Interviewer: The target is the endolytic peptidoglycan transglycosylase RlpA from Alphaproteobacteria: MVSTVRHALFTLAVTAGLAASGLGATDAQARGAHAQSGVASWYGPGFQGRRTANGERFNTHAMTAAHRTLPFGTRVRVTNRTNGRSVVVRINDRGPFVGGRVIDLSNASARALGVSGTARVSLARL

The starting antibody Fv is: VH: QVQLVQSGAEVKKPGASVKVSCKASGYTFTDNPMHWVRQAPGQGLEWMGYIDPEDGDTKYNEKFKGKATMTSDTSASTAYMELSSLRSDDTAVYYCARAADPTGTIPAYWGQGTTVTVSS VL: DIVMTQSPSTLSASVGDRVTITCKASQSISILLAWYQQKPGKAPKLLISDASKLQSGVPSRFSGSGSGTEFTLTISSLQPDDFATYFCQQLLILPRTFGQGTKLEIK

Modelled complex:
């Protein structure tokens, strides 16, 4: 597998993400200060064991996520707006840095939320 | 101040329908989903579903599919729930509720309730 | 559907008592649980979200705890205003099912 650093997660998701641009950023700005709406994606293959921005090793089975600004360790309720499922994740990484995308989920978090590609989500900081 | 004001009590015969209204004020109506919750006499709370007035998307508890139809009128800042083919076990108080935050998940601001009584 | 079972169904207590109400989920719901208070003839009032997050304006004598399948609502020193029915609600999936309620009565 070609080595992909944590910051390239963003790049891999962008090249795989087809319709994410612009949409989520507008929704995120229209919502309240402690909540955010936008597009979620998830880490692609090959990131297991790589260091996240908070220094821990990425674990595809852990309920973690990347967020642009929330403090590391913040717990966030993520709700998939299409199917109504929710998960709780812990922020341990930075990104995504693509307009309209608000969170990148670990593989386990994406599965529990019913996300196979991207999805519209709402975030509530806990 | 967030306020949800519901239409008045209704007495109906079996087989009829009823449309309950929930007029919202004190916030931007399209920013938050509206939930509907019922409470039969002396019973607990049942989540019926919600409508997102931004795009009209609805999610129903399967128990109420075919019974309840949720709509909204954004120009009037009003959500509606219509109950069809009423039966005596549809007798309940029906609440509208707005979520606490934009996630739309947790009912937090509640209307006063609308009593619907179905009797022969 | 996730079944939420509350215990006890009815609880008698005196002002000043410490009271605990339990809610059990039929499957793990993480911390995705809310607690409500309802007084006769009134709409429910949200007390706690996400198992333990106290809502604005709710007295600090209320607290919530738990994760997975078992959750508790605790009132540390019961006040006259606290006699009501309490409901839990799971927030994991649709439908957002409620527990059957716990009626807290004055002894």
């Amino acid at each position: 597998m070609v080595s992909t650093v944590r910051h390239a997660l963003f790049t891999l998701a962008v090249t795989a993400g087809l319709a994410a641009s612009g949409l989520g950023a507008t929704d995120a700005q229209a919502r309240g200060a402690h909540a955010q709406s936008g597009v979620a994606s998830w880490y692609g293959p090959g990131f297991q064991g790589r260091r996240t921005a908070n220094g821990e090793r990425f674990n595809t089975h852990a309920m973690t996520a990347a967020h642009r600004t929330l403090p590391f360790g913040t717990r966030v309720r993520v709700t998939n707006r299409t199917n109504g499922r929710s998960v709780v994740v812990r922020i341990n990484d930075r990104g995504p840095f693509v307009g309209g995308r608000v969170i990148d989920l670990s593989n386990a978090s994406a599965r529990a939320l019913g996300v196979s590609g991207t999805a519209r989500v709402s975030l509530a900081r806990l | 101040q967030v306020q949800l004001v519901q239409s008045g009590a209704e007495v109906k015969k079996p087989g009829a329908s009823v449309k309950v209204s929930c007029k919202a004020s004190g916030y931007t109506f399209t920013d938050n989903p509206m939930h509907w919750v019922r409470q039969a006499p002396g019973q607990g709370l049942e989540w019926m579903g919600y409508i997102d007035p931004e795009d009209g998307d609805t999610k129903y508890n399967e128990k109420f599919k075919g019974k309840a139809t949720m709509t909204s009128d954004t120009s009037a800042s009003t959500a509606y729930m219509e109950l069809s083919s009423l039966r005596s076990d549809d007798t309940a108080v029906y609440y509208c509720a707005r979520a606490a935050d934009p996630t739309g998940t947790i009912p937090a601001y509640w209307g006063q309730g609308t009593t619907v009584t179905v009797s022969s | 559907d996730i079944v939420m079972t509350q215990s006890p169904s009815t609880l008698s207590a005196s002002v000043g008592d410490r009271v605990t109400i339990t809610c059990k989920a039929s499957q793990s719901i993480s911390i995705l649980l809310a607690w409500y208070q309802q007084k006769p003839g009134k709409a429910p009032k949200l007390l706690i979200s996400d198992a333990s997050k106290l809502q604005s304006g709710v007295p600090s004598r209320f607290s919530g705890s738990g994760s997975g399948t078992e959750f508790t609502l605790t009132i540390s020193s019961l006040q006259p205003d606290d006699f009501a029915t309490y409901f839990c609600q799971q927030l994991l999936i649709l439908p957002r099912t409620f527990g059957q309620g716990t009626k807290l009565e004055i002894k």

Designer: Every structure and binding outcome here is predicted by computation, not measured.

Interviewer: With each chain numbered sequentially and target residues left unprefixed, what does H:D55E+L:R96H do?

Designer: The modelled interface deteriorates sharply. In the starting design, L:R96 in CDR-L3 hydrogen-bonds to the backbone of target G84, while H:D55 in CDR-H2 only grazes R120. The variant has no reliable placement. Histidine may be too short to reach that backbone, but the edits can't be judged separately.

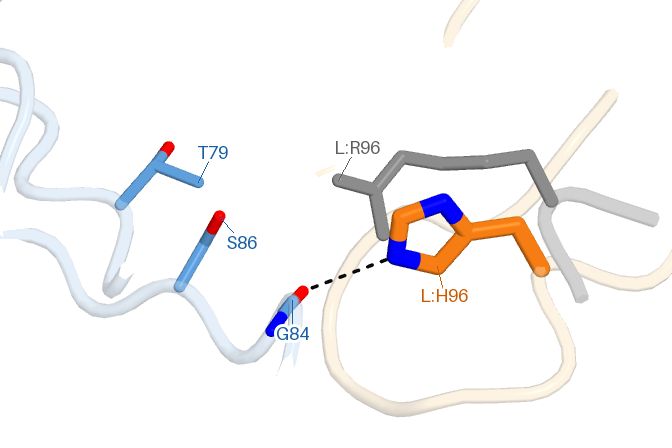
L:R96H beside target T79, G84 and S86, with the old side chain gray, the new one orange and target residues blue. Each close-up shows one of several predicted models, with close polar atoms joined by dashes; only those that persist from model to model count as bonds in the text.

Interviewer: What about L:K53N, in CDR-L2?

Designer: It brings a large deterioration. The lysine hydrogen-bonds to the backbone of target R125, and with asparagine no convincing complex forms. Lysine's length or charge might matter, though the contacts don't establish why.

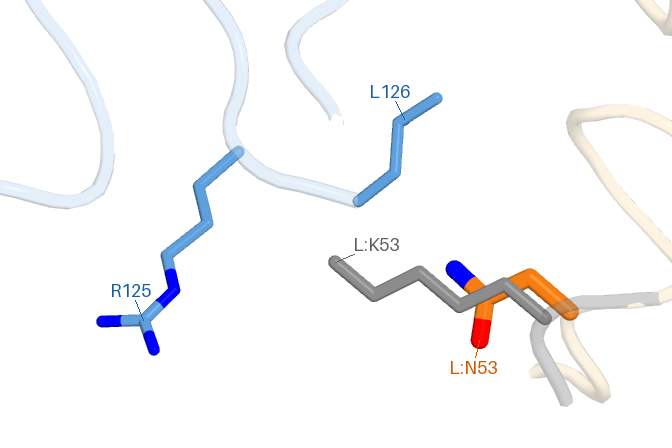
L:K53N near target R125 and L126.

Interviewer: And L:D50W, in the same loop?

Designer: The modelled interface deteriorates badly. L:D50 forms a salt bridge with R77, on a target strand, and rests against L126. Tryptophan removes the negative charge and adds bulk, either of which could explain why the docking becomes uncertain.

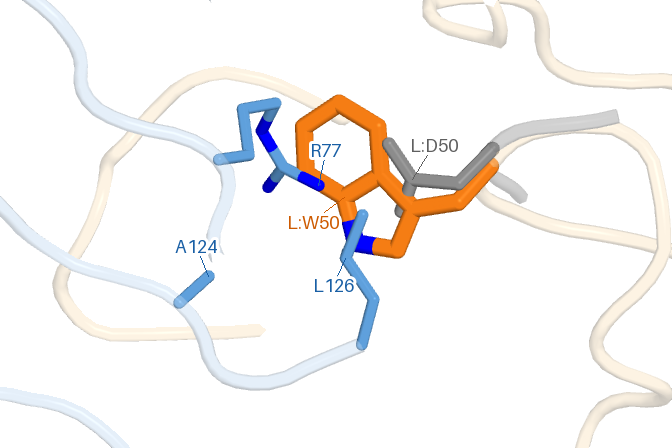
L:D50W laid onto the earlier pose, with target R77, A124 and L126.

Interviewer: How does L:K53W+L:L91T fare?

Designer: There is a steep deterioration, with no dependable pose. L:L91 in CDR-L3 bonds to target S86 through its own backbone, which threonine could in principle still do. Tryptophan replaces the flexible, charged side chain that reaches R125. Either edit could be responsible.

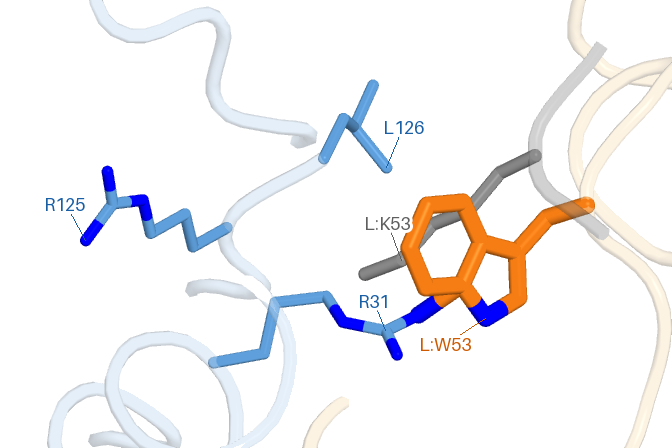
L:K53W with target R31, R125 and L126.

Interviewer: What happens with H:T103D, in CDR-H3?

Designer: The modelled interface deteriorates severely. Threonine hydrogen-bonds to target R77 and fits against the strand residues S122, L123 and A124. An acid near arginine sounds attractive, yet the variant can't be placed with confidence. I suspect this snug site makes it costly to strip water from a charged group.

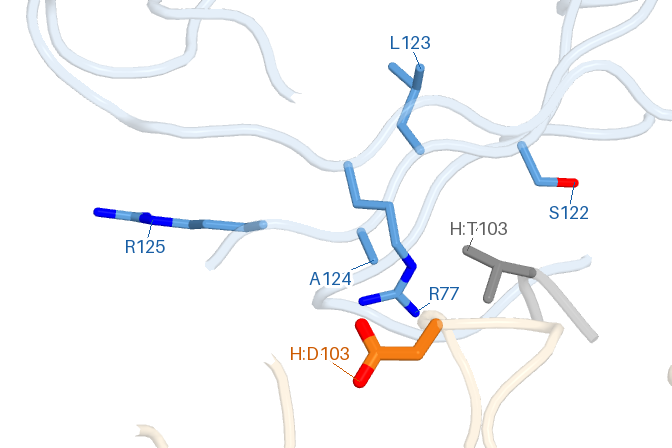
H:T103D superimposed on the earlier pose, among target R77 and S122 through R125.

Interviewer: And H:D55Y+L:L32H?

Designer: That pair causes a major deterioration and leaves the pose unresolved. L:L32 in CDR-L1 nestles against target R77, S86, V87 and V88, where a polar ring may fit less well than leucine. H:D55 is peripheral, but its edit could contribute.

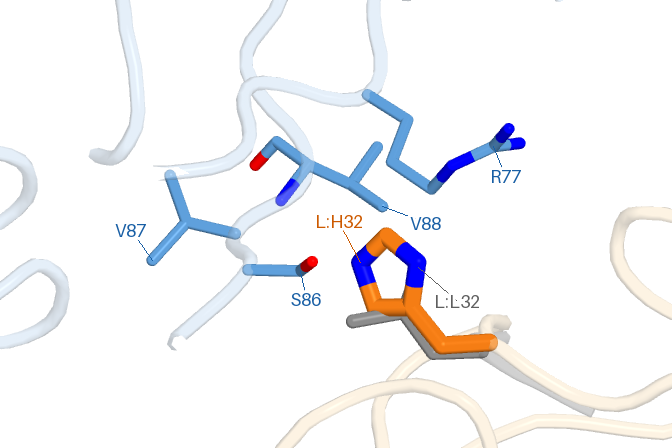
L:L32H overlaid on the earlier pose, facing target R77, S86, V87 and V88.

Interviewer: What comes of H:N32W+H:D55W?

Designer: The modelled interface is essentially unchanged, so the starting design remains the current lead. Position H:32 in CDR-H1 makes no lasting target contact either way, and H:W55 brushes R120 as the aspartate does. Both sites apparently have room for bulk. The bond from L:K53 to R125 disappears too, suggesting that its loss alone doesn't explain the earlier L:K53 results.

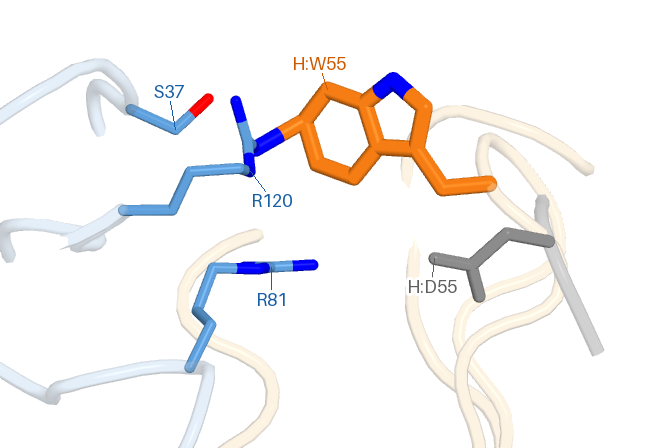
H:D55W near target S37, R81 and R120.

Interviewer: What does L:D50T give?

Designer: A heavy deterioration of the modelled interface, with no trustworthy docking. Threonine is small but can't form the salt bridge to target R77. Taken with tryptophan, that points to lost charge as the shared problem.

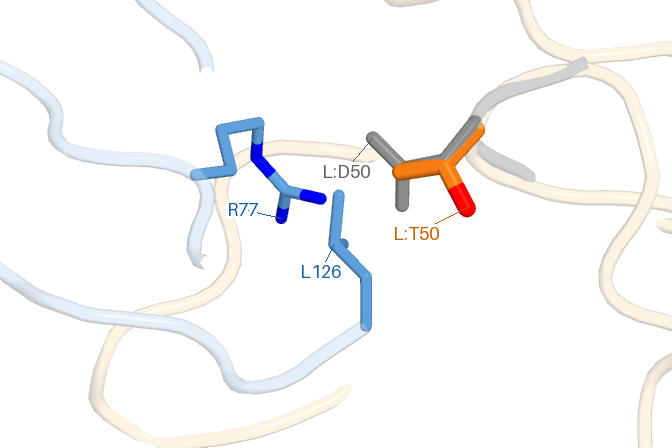
L:D50T placed on the earlier pose, beside target R77 and L126.

Interviewer: How about L:L92R, in CDR-L3?

Designer: The modelled interface improves, and this becomes the current lead. Arginine keeps leucine's backbone-to-backbone hydrogen bond with target S86 and adds bonds to the backbones of S86 and the helix residue A112. Its long side chain is well suited to donating such bonds. They seem to outweigh both the nearby positive charge of R85 and the loss of the L:K53 bond to R125.

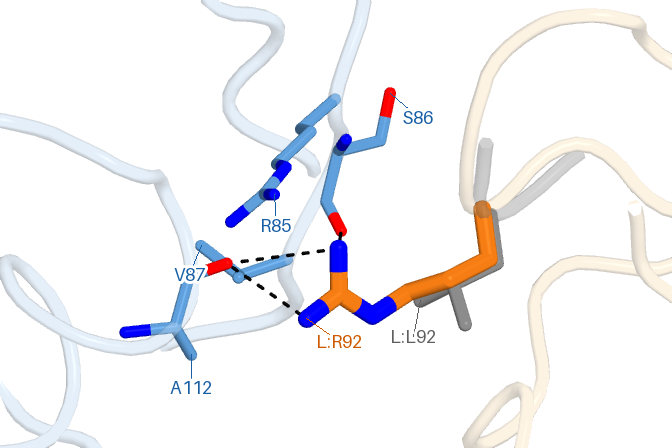
L:L92R with target R85, S86, V87 and A112.

Interviewer: On that lead, what does L:L32D+L:L94F do?

Designer: The modelled interface deteriorates drastically, and no clear pose emerges. Aspartate puts a charge where leucine meets target V87 and V88, while phenylalanine enlarges a CDR-L3 side chain lying against G84. Lost nonpolar packing and crowding are both plausible.

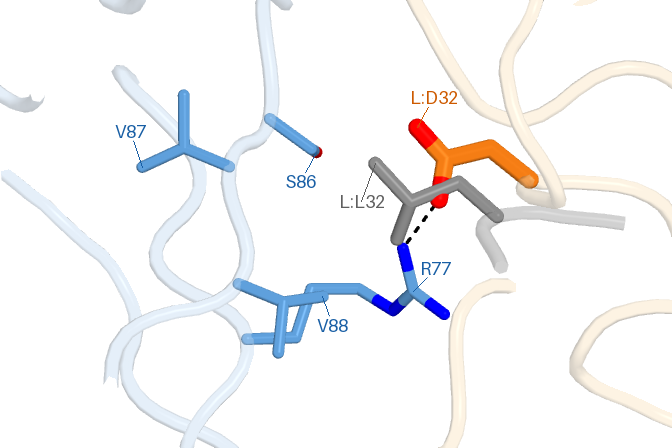
L:L32D facing target R77, S86, V87 and V88.

Interviewer: And L:L32Y+L:R92Y?

Designer: The deterioration is large, and the antibody's placement becomes doubtful. Tyrosine may be too bulky for the leucine's site against target R77 and S86 through V88. At L:92, it is unlikely to reproduce arginine's side-chain bonds to S86 and A112. Neither effect is isolated here.

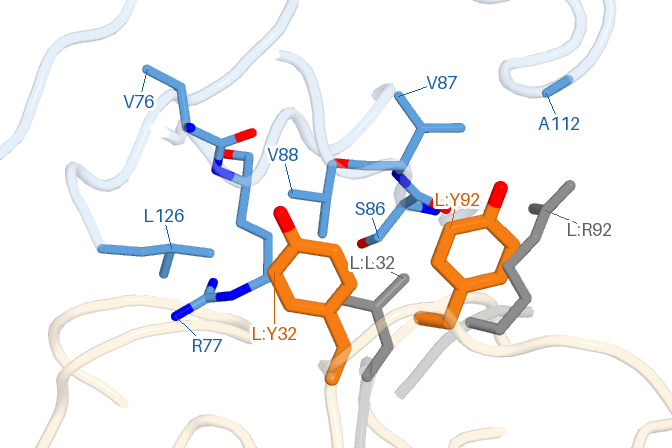
L:L32Y+L:R92Y laid onto the earlier pose, with target residues including R77, S86, V88 and A112.

Interviewer: What is the result of H:N32L+H:G56D?

Designer: An improvement in the modelled interface, so both edits join L:L92R in the current lead. Neither position, in CDR-H1 and CDR-H2 respectively, touches the target consistently before or after, and H:T103 loses its hydrogen bond to R77. The contacts don't explain this gain.

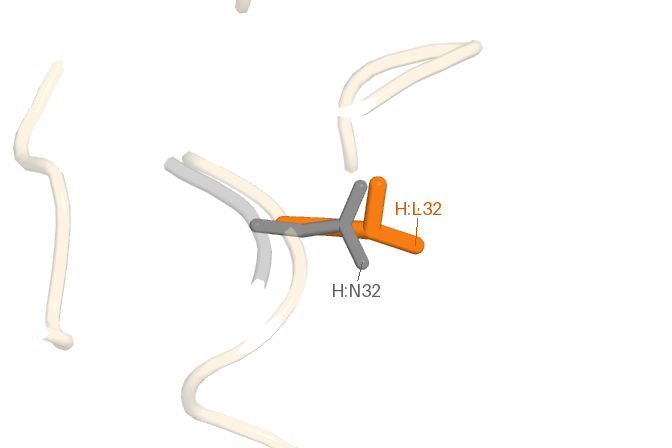
H:N32L, with no target residue close enough to draw.

Interviewer: What about L:D50E?

Designer: The modelled interface deteriorates, though less than with tryptophan or threonine, and the current lead stands. Glutamate retains the salt bridge with target R77 and the contact with L126, and the H:T103 bond to R77 returns. Charge seems to preserve the pose, while the extra methylene may fit less comfortably.

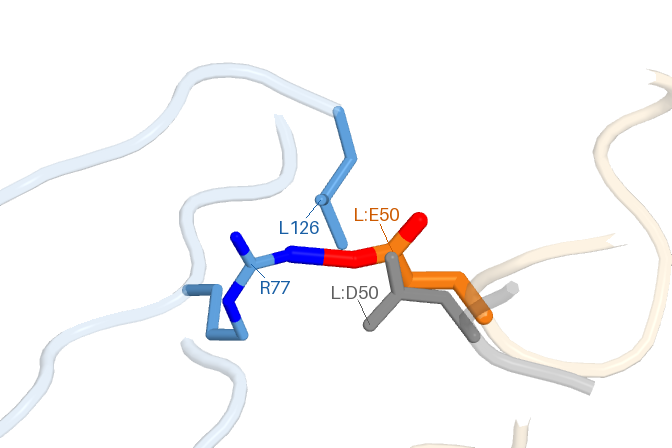
L:D50E beside target R77 and L126.

Interviewer: And H:P107M, in CDR-H3?

Designer: With that edit the modelled interface improves, and it is carried forward. Neither proline nor methionine holds a target contact, but other residues respond. H:E54 gains a salt bridge with target R81, the H:P102 backbone bonds to S122, and H:T103 regains its bond to R77. Meanwhile H:T105 loses its bond to T79, and L:I93 its packing against R85. Removing proline's backbone constraint may let the loop settle differently.

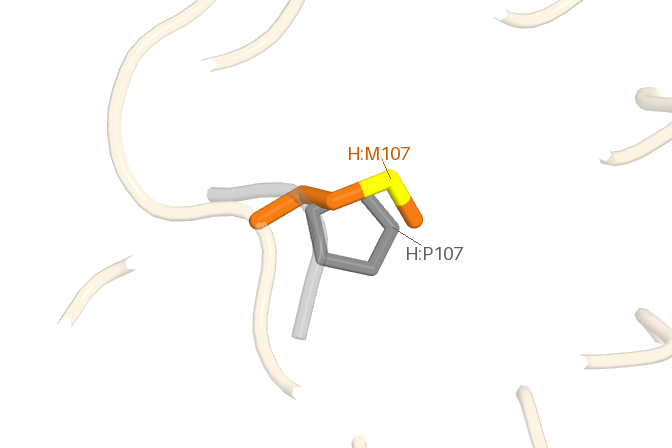
H:P107M, with no target residue near enough to show.

Interviewer: Which design is best overall?

Designer: The one carrying H:N32L+H:G56D+H:P107M+L:L92R. Its modelled interface is confidently placed and greatly improved over the start.

Its sequence is: VH: QVQLVQSGAEVKKPGASVKVSCKASGYTFTDLPMHWVRQAPGQGLEWMGYIDPEDDDTKYNEKFKGKATMTSDTSASTAYMELSSLRSDDTAVYYCARAADPTGTIMAYWGQGTTVTVSS VL: DIVMTQSPSTLSASVGDRVTITCKASQSISILLAWYQQKPGKAPKLLISDASKLQSGVPSRFSGSGSGTEFTLTISSLQPDDFATYFCQQLRILPRTFGQGTKLEIK

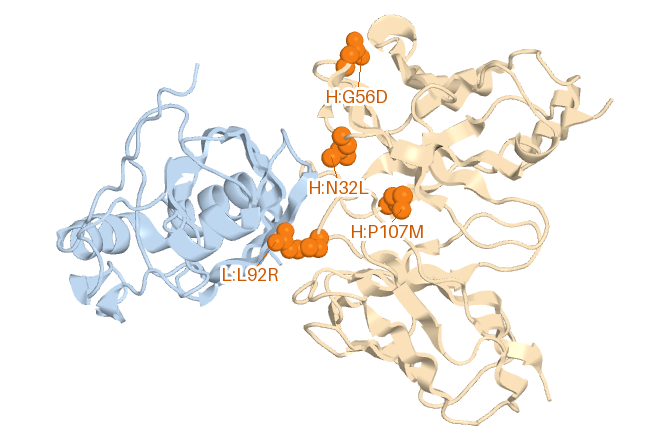
The whole final complex, with the target pale blue, the binder pale orange and side chains that differ from the start as orange spheres.

Interviewer: What does this target want from a binder?

Designer: The predictions favor acids facing its arginines. L:D50 and H:D101 pair with target R77, with aspartate preferred at L:50, while H:D52, H:E54 and H:D55 meet the loop residue R81.

Along the target's strands, they favor leucine at L:32 against S86 through V88, and a small, neutral threonine at H:103 against S122 through A124. The target's backbone offers further hydrogen bonds, which suit arginine at L:92, reaching S86 and A112, and apparently at L:96, reaching G84. Away from direct contact, methionine is preferred over proline at H:107.

They argue against neutralizing or lengthening L:D50, putting aspartate at H:103, or replacing L:K53. Charged or aromatic replacements for L:L32 also look unfavorable, although each appears only alongside another edit.